# Substitutions in a minibinder against a chytrid Cx9C protein

The target was the IMS import disulfide relay-system CHCH-CHCH-like Cx9C domain-containing protein from Chytridiomycetes.

Target sequence: MESALEEVAKHCHVQLMFYTQCVEKNPTNWETVCAKEKNAVTKCAEENVESLRQVKRRCADQIKTYQKCLEDNPSEPSTCVNALRALYECHNAVATESGQGA

Starting binder sequence: NLSFVQIVMIYEVLLNKEYELTLQQAIAFPEKPEEIRKAIEKLIEKLEELMEEIKKNASEKTKKIAERMLEKLEEMIEKLRKIKAKFQ

Co-folded model of the target and the binder:
């Protein structure tokens, strides 16, 4: 967790600056008002935090399959449980490889 | 050097992703209750650690942000506890 914090601070300082400035101006409702800024930090973290980047890169097919299934089945997301299992298994395999190196 | 608000908002982003993953695990693998309970317990520990850091380091200028974030974290913990109870 601390190494992920350092990676976000180091690589995403611009996105973080805009998000925190928005939060400071909107201290009780930032979730609504600052969603665009939060999304920018989230995307930057996914590209720069090693564990998140590896999941996004190595599990891209599983992510796309699950997301498309949810889009096709918005009222019955339980239809997508097999796609979700595949995504979670991919995530877990990637996390195990990364966590063992730590 | 990171400000209080910067640190809290980075952890919000990172813990939200772990929270969604834990919810997905409970949906995807209901037949493995021990793994779900352990994942929930670990995440609750992390959320509680962030709550303690917020309480310890909040100032008059960050008070509103701290109070709203503590409310959000408590809501996340309560939802996780309800889910954990289903897997006892």
């Amino acid at each position: 967790m601390e190494s992920a914090l350092e990676e976000v601070a180091k690589h995403c300082h611009v996105q973080l600056m805009f998000y925190t400035q928005c939060v400071e101006k909107n201290p009780t409702n930032w979730e609504t008002v600052c969603a665009k800024e939060k999304n920018a930090v989230t995307k930057c973290a996914e590209e720069n935090v090693e564990s998140l980047r590896q999941v996004k890169r190595r599990c891209a097919d599983q992510i796309k399959t699950y997301q498309k299934c949810l889009e096709d089945n918005p009222s019955e997301p339980s239809t997508c449980v097999n796609a979700l299992r595949a995504l979670y298994e991919c995530h877990n395999a990637v996390a195990t490889e990364s966590g063992q190196g730590a | 050097n990171l400000s209080f608000v910067q640190i809290v908002m980075i952890y919000e982003v990172l813990l939200n992703k772990e929270y969604e993953l834990t919810l997905q695990q409970a949906i995807a693998f209901p037949e493995k209750p021990e793994e779900i309970r352990k994942a929930i317990e670990k995440l609750i520990e992390k959320l509680e650690e962030l709550m303690e850091e917020i309480k310890k380091n909040a100032s008059e200028k960050t008070k509103k942000i701290a109070e709203r974030m503590l409310e959000k974290l408590e809501e996340m913990i309560e939802k996780l506890r309800k889910i954990k109870a289903k897997f006892q």

All structures and binding effects described here were computed, and none was measured.

## E12S and V13G

Grafting E12S and V13G onto the starting binder, the first baseline, greatly loosened its predicted grip. In helix 1, E12 had hydrogen-bonded to target Y19 and formed a salt bridge with K38, while V13 had rested against target T42. The mutant could not be placed reliably, so its contacts were unknown. Both side chains shrank, and glycine may also have destabilized the helix.

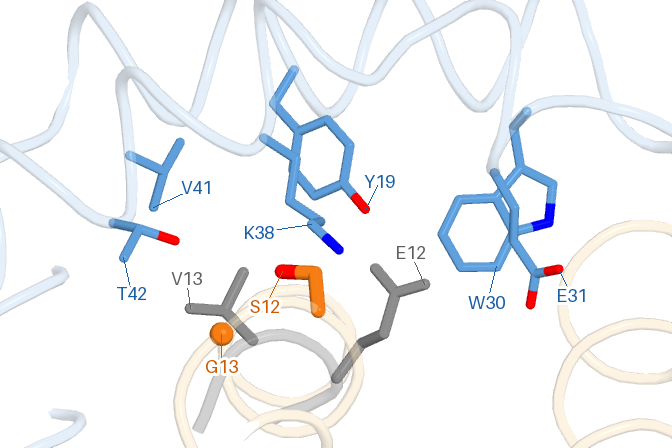
E12S and V13G near target Y19, K38 and T42, with old side chains in gray, new ones in orange and target residues in blue. Throughout, dashed lines are the polar contacts of just the one model drawn; the text follows the consensus of the predictions, so the two can differ.

## V5L and A28L

With V5L and A28L applied, binding was predicted to weaken sharply. At opposite ends of helix 1, the leucines kept the old contacts: position 5 with target T20 and E24, and position 28 with target L84 and R85. However, binder Q6, K17 and L21 lost their contacts with target T20, E46 and Y88, respectively, suggesting that the added bulk shifted the helix.

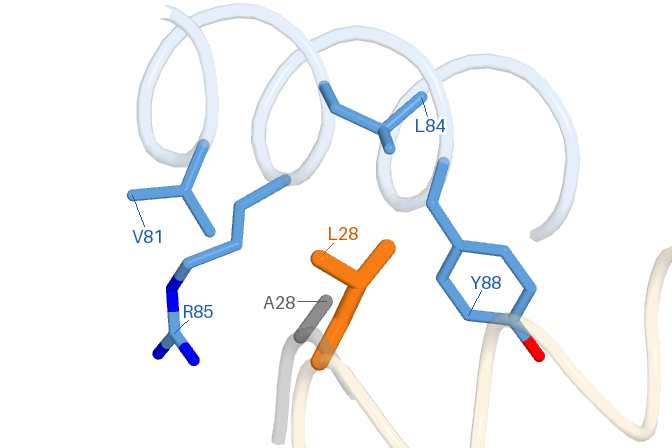
A28L beside target V81, L84, R85 and Y88.

## Y11W and K17E

Judged against the baseline, Y11W and K17E conferred diminished predicted binding. Tryptophan covered target M1 and L5 as tyrosine had. Binder K17 had lain against target L52 and formed a salt bridge with E46, whereas glutamate put a negative charge near E46. Replacing attraction with repulsion was the likelier cause.

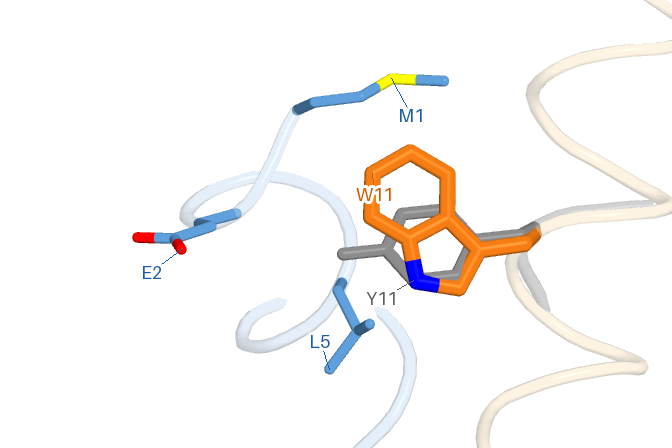
Y11W beside target M1, E2 and L5.

## E12V and K64I

The computed affinity of the E12V and K64I mutant came out far behind the baseline. Isoleucine in helix 3 kept the lysine's contact with target P27. Valine at position 12 could neither hydrogen-bond to target Y19 nor pair with K38, and it made no lasting contact. Losing those polar interactions probably outweighed relief from the nearby negative charge of target E31.

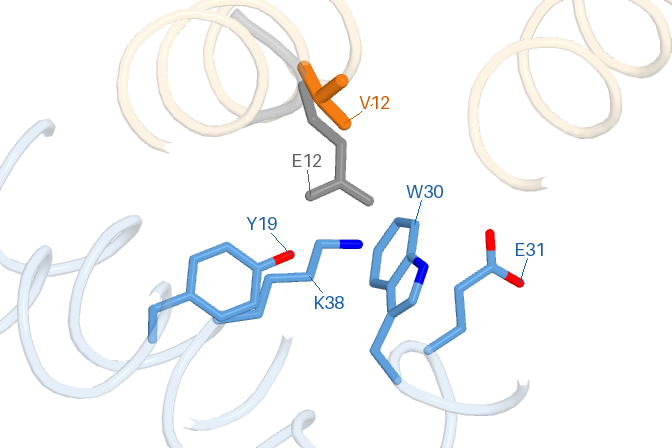
E12V with target Y19, W30, E31 and K38.

## I10F and K64H

For the binder carrying I10F and K64H, modelled association was disfavored relative to the baseline. Histidine still met target P27. Binder I10 had nestled among target L5, V8, A9 and L16; phenylalanine gave up L5 and V8 and reached A45 and V49 instead. Binder L2 also changed partners and L14 left target A4, suggesting that the ring rearranged this hydrophobic patch.

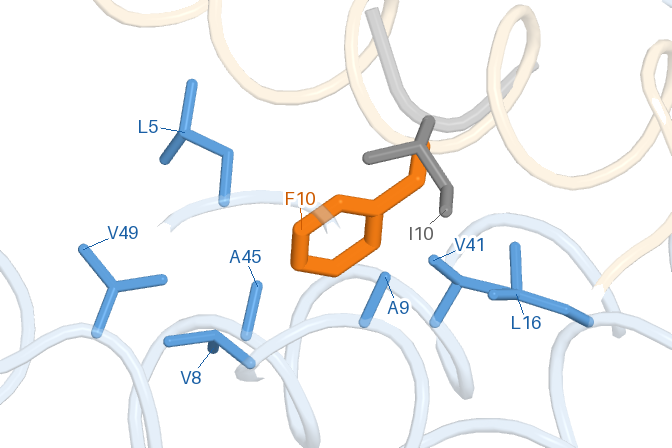
I10F among target L5, V8, A9, L16, A45 and V49.

## Q24M and M69Q

Grafting Q24M and M69Q onto the baseline improved its predicted grip. Late in helix 1, methionine kept the glutamine's contact with target L84 and extended to L87, a plausible match of a flexible nonpolar chain to a leucine surface. In helix 3, Q69 stayed against target W30. Target E31 lost both its unfavorable proximity to binder E12 and its salt bridge with binder K72. Neither substitution was tested alone, and both were carried into the new baseline.

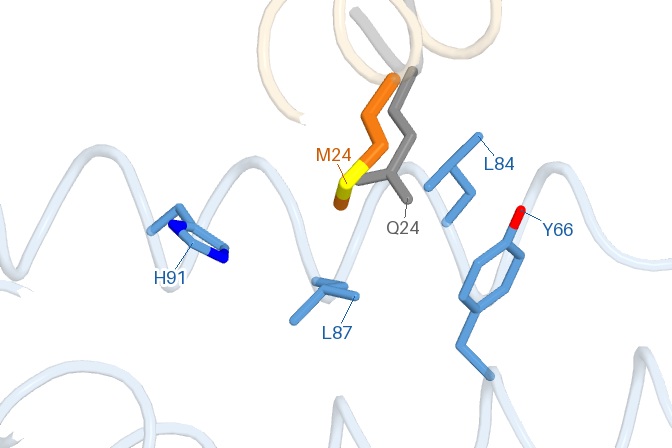
Q24M near target Y66, L84, L87 and H91.

## L14I and L21I

When L14I and L21I were applied, binding was expected to weaken. Binder I14 kept target A4 and added M1, and I21 kept target Y88 and H91, although binder I10 lost target A9. These small changes did not clearly explain the decline. Isoleucine branches closer to the backbone than leucine and may have suited helix 1 less well.

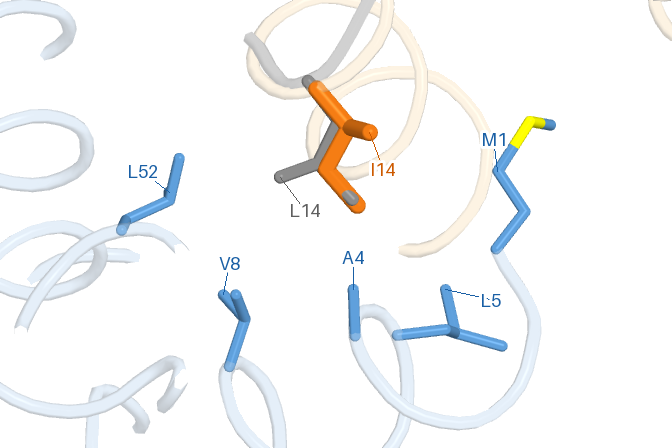
L14I among target M1, A4, L5, V8 and L52.

## E31F and Q69V

Compared with the baseline, E31F and Q69V conferred much poorer predicted binding. Binder E31, in the loop after helix 1, had formed a salt bridge with target R85, which phenylalanine could only lean against. Valine at position 69 scarcely reached target W30, which also lost its hydrogen bond to binder E12 and its contact with binder I65. Either site could have accounted for the drop.

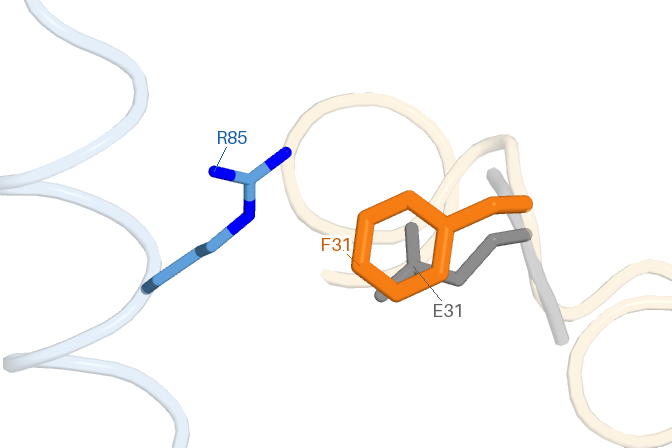
E31F beside target R85.

## L21T and R68Y

In computed affinity, the L21T and R68Y mutant fell far behind the baseline. Threonine still met target Y88 and H91, but offered their rings less nonpolar surface. In helix 3, R68 had contacted target T28 and W30 and paired with target E31. Tyrosine lay against W30 and E31 but lost T28 and the salt bridge, so both substitutions plausibly contributed.

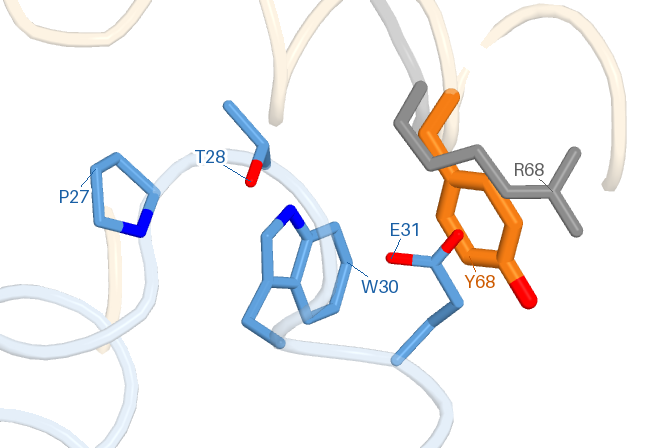
R68Y near target P27, T28, W30 and E31.

## E12N and E31Q

For the binder carrying E12N and E31Q, association was predicted to be strongly disfavored. Baseline E12 had hydrogen-bonded to target Y19 and W30 and paired with K38; asparagine only grazed the rings. Binder Q31 lost the salt bridge to target R85 and found no stable partner. Neutral amides apparently could not stand in for this pair of carboxylates.

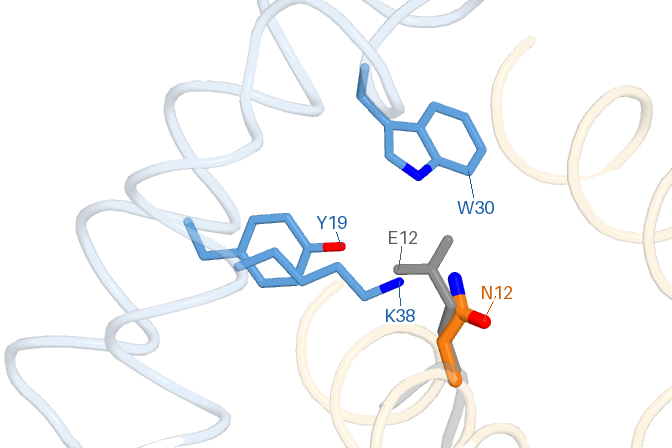
E12N near target Y19, W30 and K38.

## K17T and F29W

Grafting K17T and F29W onto the baseline greatly loosened its modelled grip. In the loop, tryptophan kept the phenylalanine's contacts with target R85, Y88 and E89, although binder L21 lost Y88. Short, uncharged T17 lost the salt bridge to target E46 and only brushed L52. As with K17E, this suggested a need for lysine's reach and charge.

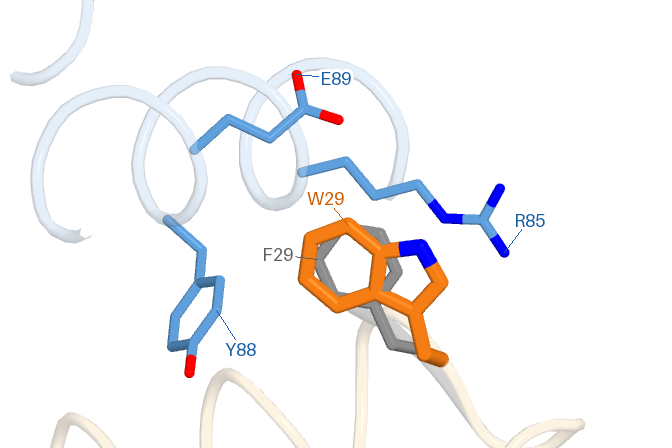
F29W against target R85, Y88 and E89.

## A28N and K72L

With A28N and K72L applied, binding was expected to weaken markedly. Leucine in helix 3 settled against target W30, which lysine had hardly reached. Asparagine at position 28 kept target L84 but lost alanine's packing and backbone hydrogen bond with R85, and binder F29 lost target E89. Together with A28L, this suggested little room at position 28.

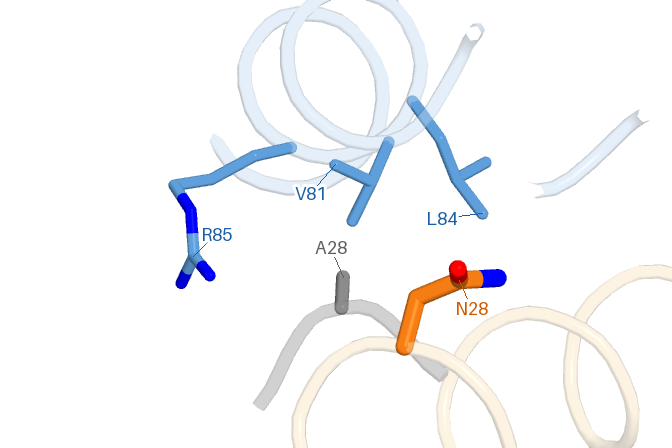
A28N beside target V81, L84 and R85.

## E12D and L14V

Judged against the baseline, E12D and L14V conferred greatly diminished predicted binding. Aspartate kept the salt bridge to target K38 but, being shorter than glutamate, lost the hydrogen bonds to Y19 and W30. Binder V14 traded target A4 for M1, and binder I10 lost target A9. Charge alone seemed insufficient at position 12, though the valine may have shared the blame.

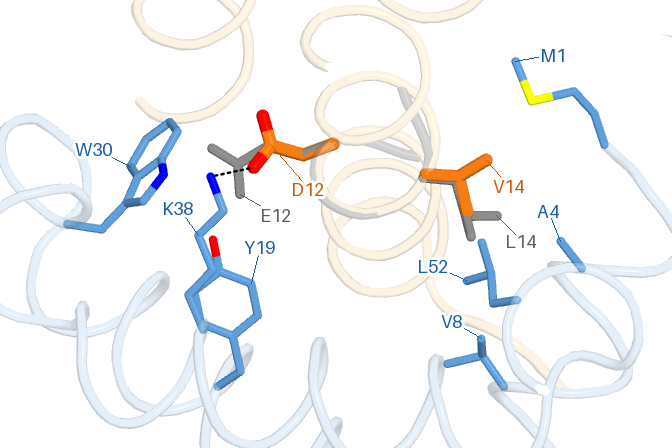
E12D and L14V with target M1, A4, Y19, W30 and K38.

## V13F and L21M

The predicted affinity of the V13F and L21M mutant came out behind the baseline. Methionine preserved the contacts with target Y88 and H91. Phenylalanine kept target T42 and added A45 and L52, but neighboring binder E12 lost its hydrogen bonds to target Y19 and W30. The ring may have gained packing at the cost of that polar anchor.

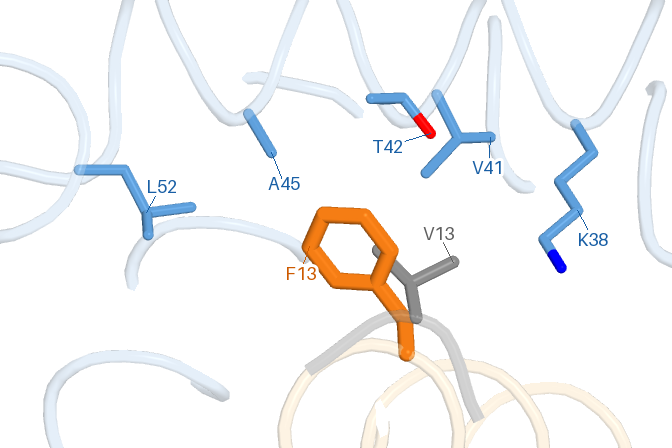
V13F among target K38, T42, A45 and L52.

## N16D and A39S

For the binder carrying N16D and A39S, computed association was favored over the baseline. In helix 1, N16 had only skimmed target K38, whereas aspartate formed a salt bridge with it, and binder E12 and V13 now packed against that lysine too. Position 39, in helix 2, made no steady contact before or after. The new charge pair was thus the likelier cause, though it was not isolated. Both substitutions joined the baseline.

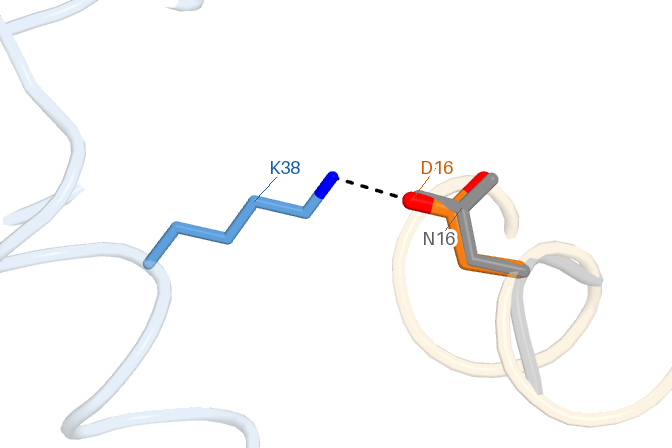
N16D beside target K38.

## I7L and I10R

Grafting I7L and I10R onto the baseline sharply loosened its predicted grip. Position 7 lost its marginal contact with target L5. Binder R10 hydrogen-bonded to the backbone of target L5 and kept L5, A9 and L16 as packing partners, but lost V8. Binder L2, M9 and Y11 also shed contacts. Placing a charge in this hydrophobic patch was probably costly.

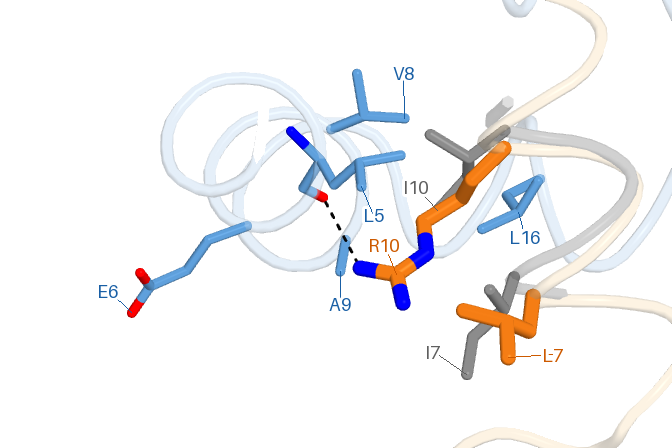
I10R and I7L near target L5, V8, A9 and L16.

## L21F and I27E

When L21F and I27E were applied, binding was predicted to persist about unchanged. Phenylalanine kept target Y88 and H91 and added N92, while glutamate lay against target L84 as isoleucine had. Both substitutions may have been tolerated, or a gain from one may have offset a loss from the other. The baseline was retained.

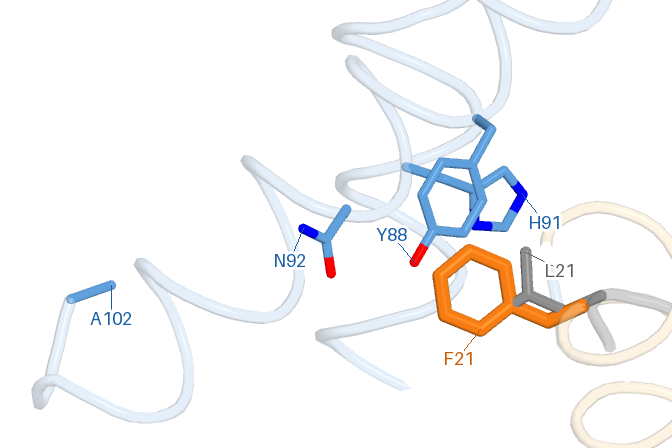
L21F near target Y88, H91 and N92.

## K17Q and E31Y

Relative to the baseline, K17Q and E31Y conferred far weaker predicted binding. Binder Q17 only grazed target T42, E46 and L52, and binder Y31 hardly met target R85. Each substitution removed a salt bridge without supplying firm packing, which probably explained the decline.

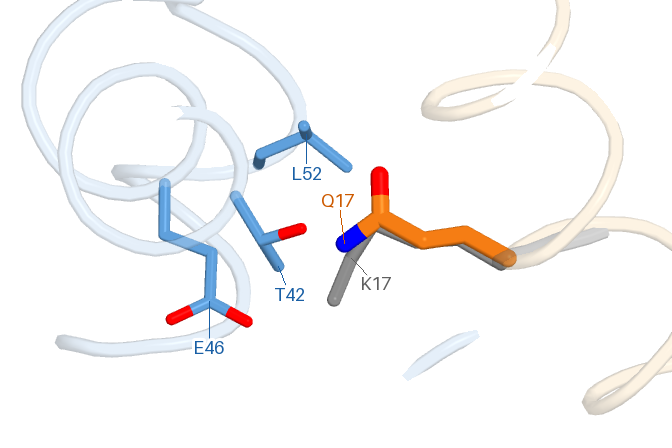
K17Q near target T42, E46 and L52.

## The final design

The best design carried N16D, Q24M, A39S and M69Q. Its predicted binding was far better than that of the starting binder, and its interface was modelled with confidence.

Final binder sequence: NLSFVQIVMIYEVLLDKEYELTLMQAIAFPEKPEEIRKSIEKLIEKLEELMEEIKKNASEKTKKIAERQLEKLEEMIEKLRKIKAKFQ

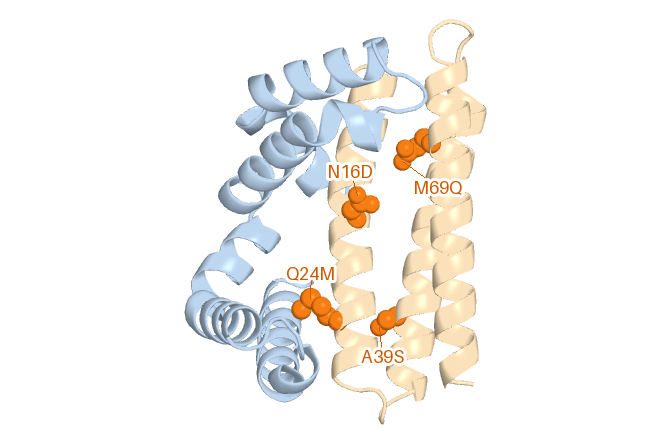
The final complex, with the target in pale blue, the binder in pale orange and side chains that differ from the start as orange spheres.

## What the predictions favored

Because substitutions came in pairs, preferences at single positions remained inferences. Helix 1 carried most of the interface, and the predictions favored charges matched to the target: binder E12 and D16 at target K38, binder K17 at target E46, binder E31 at target R85, and binder R68 at target E31. Position 12 appeared to need glutamate's length as well, to reach target Y19 and W30.

Between these anchors, the predictions favored moderately sized nonpolar residues: binder I10 and L14 on the target's first helix, V13 near target T42, and M24 on target L84 and L87. Leucine, or possibly phenylalanine, suited position 21 against target Y88 and H91. Binder A28 was best left small, and Q69 was compatible with target W30.

The changes to avoid were removing or reversing those charges, shortening E12, placing a charge at position 10, and adding bulk at positions 10, 13 or 28. Reaching more target residues did not by itself improve predicted binding.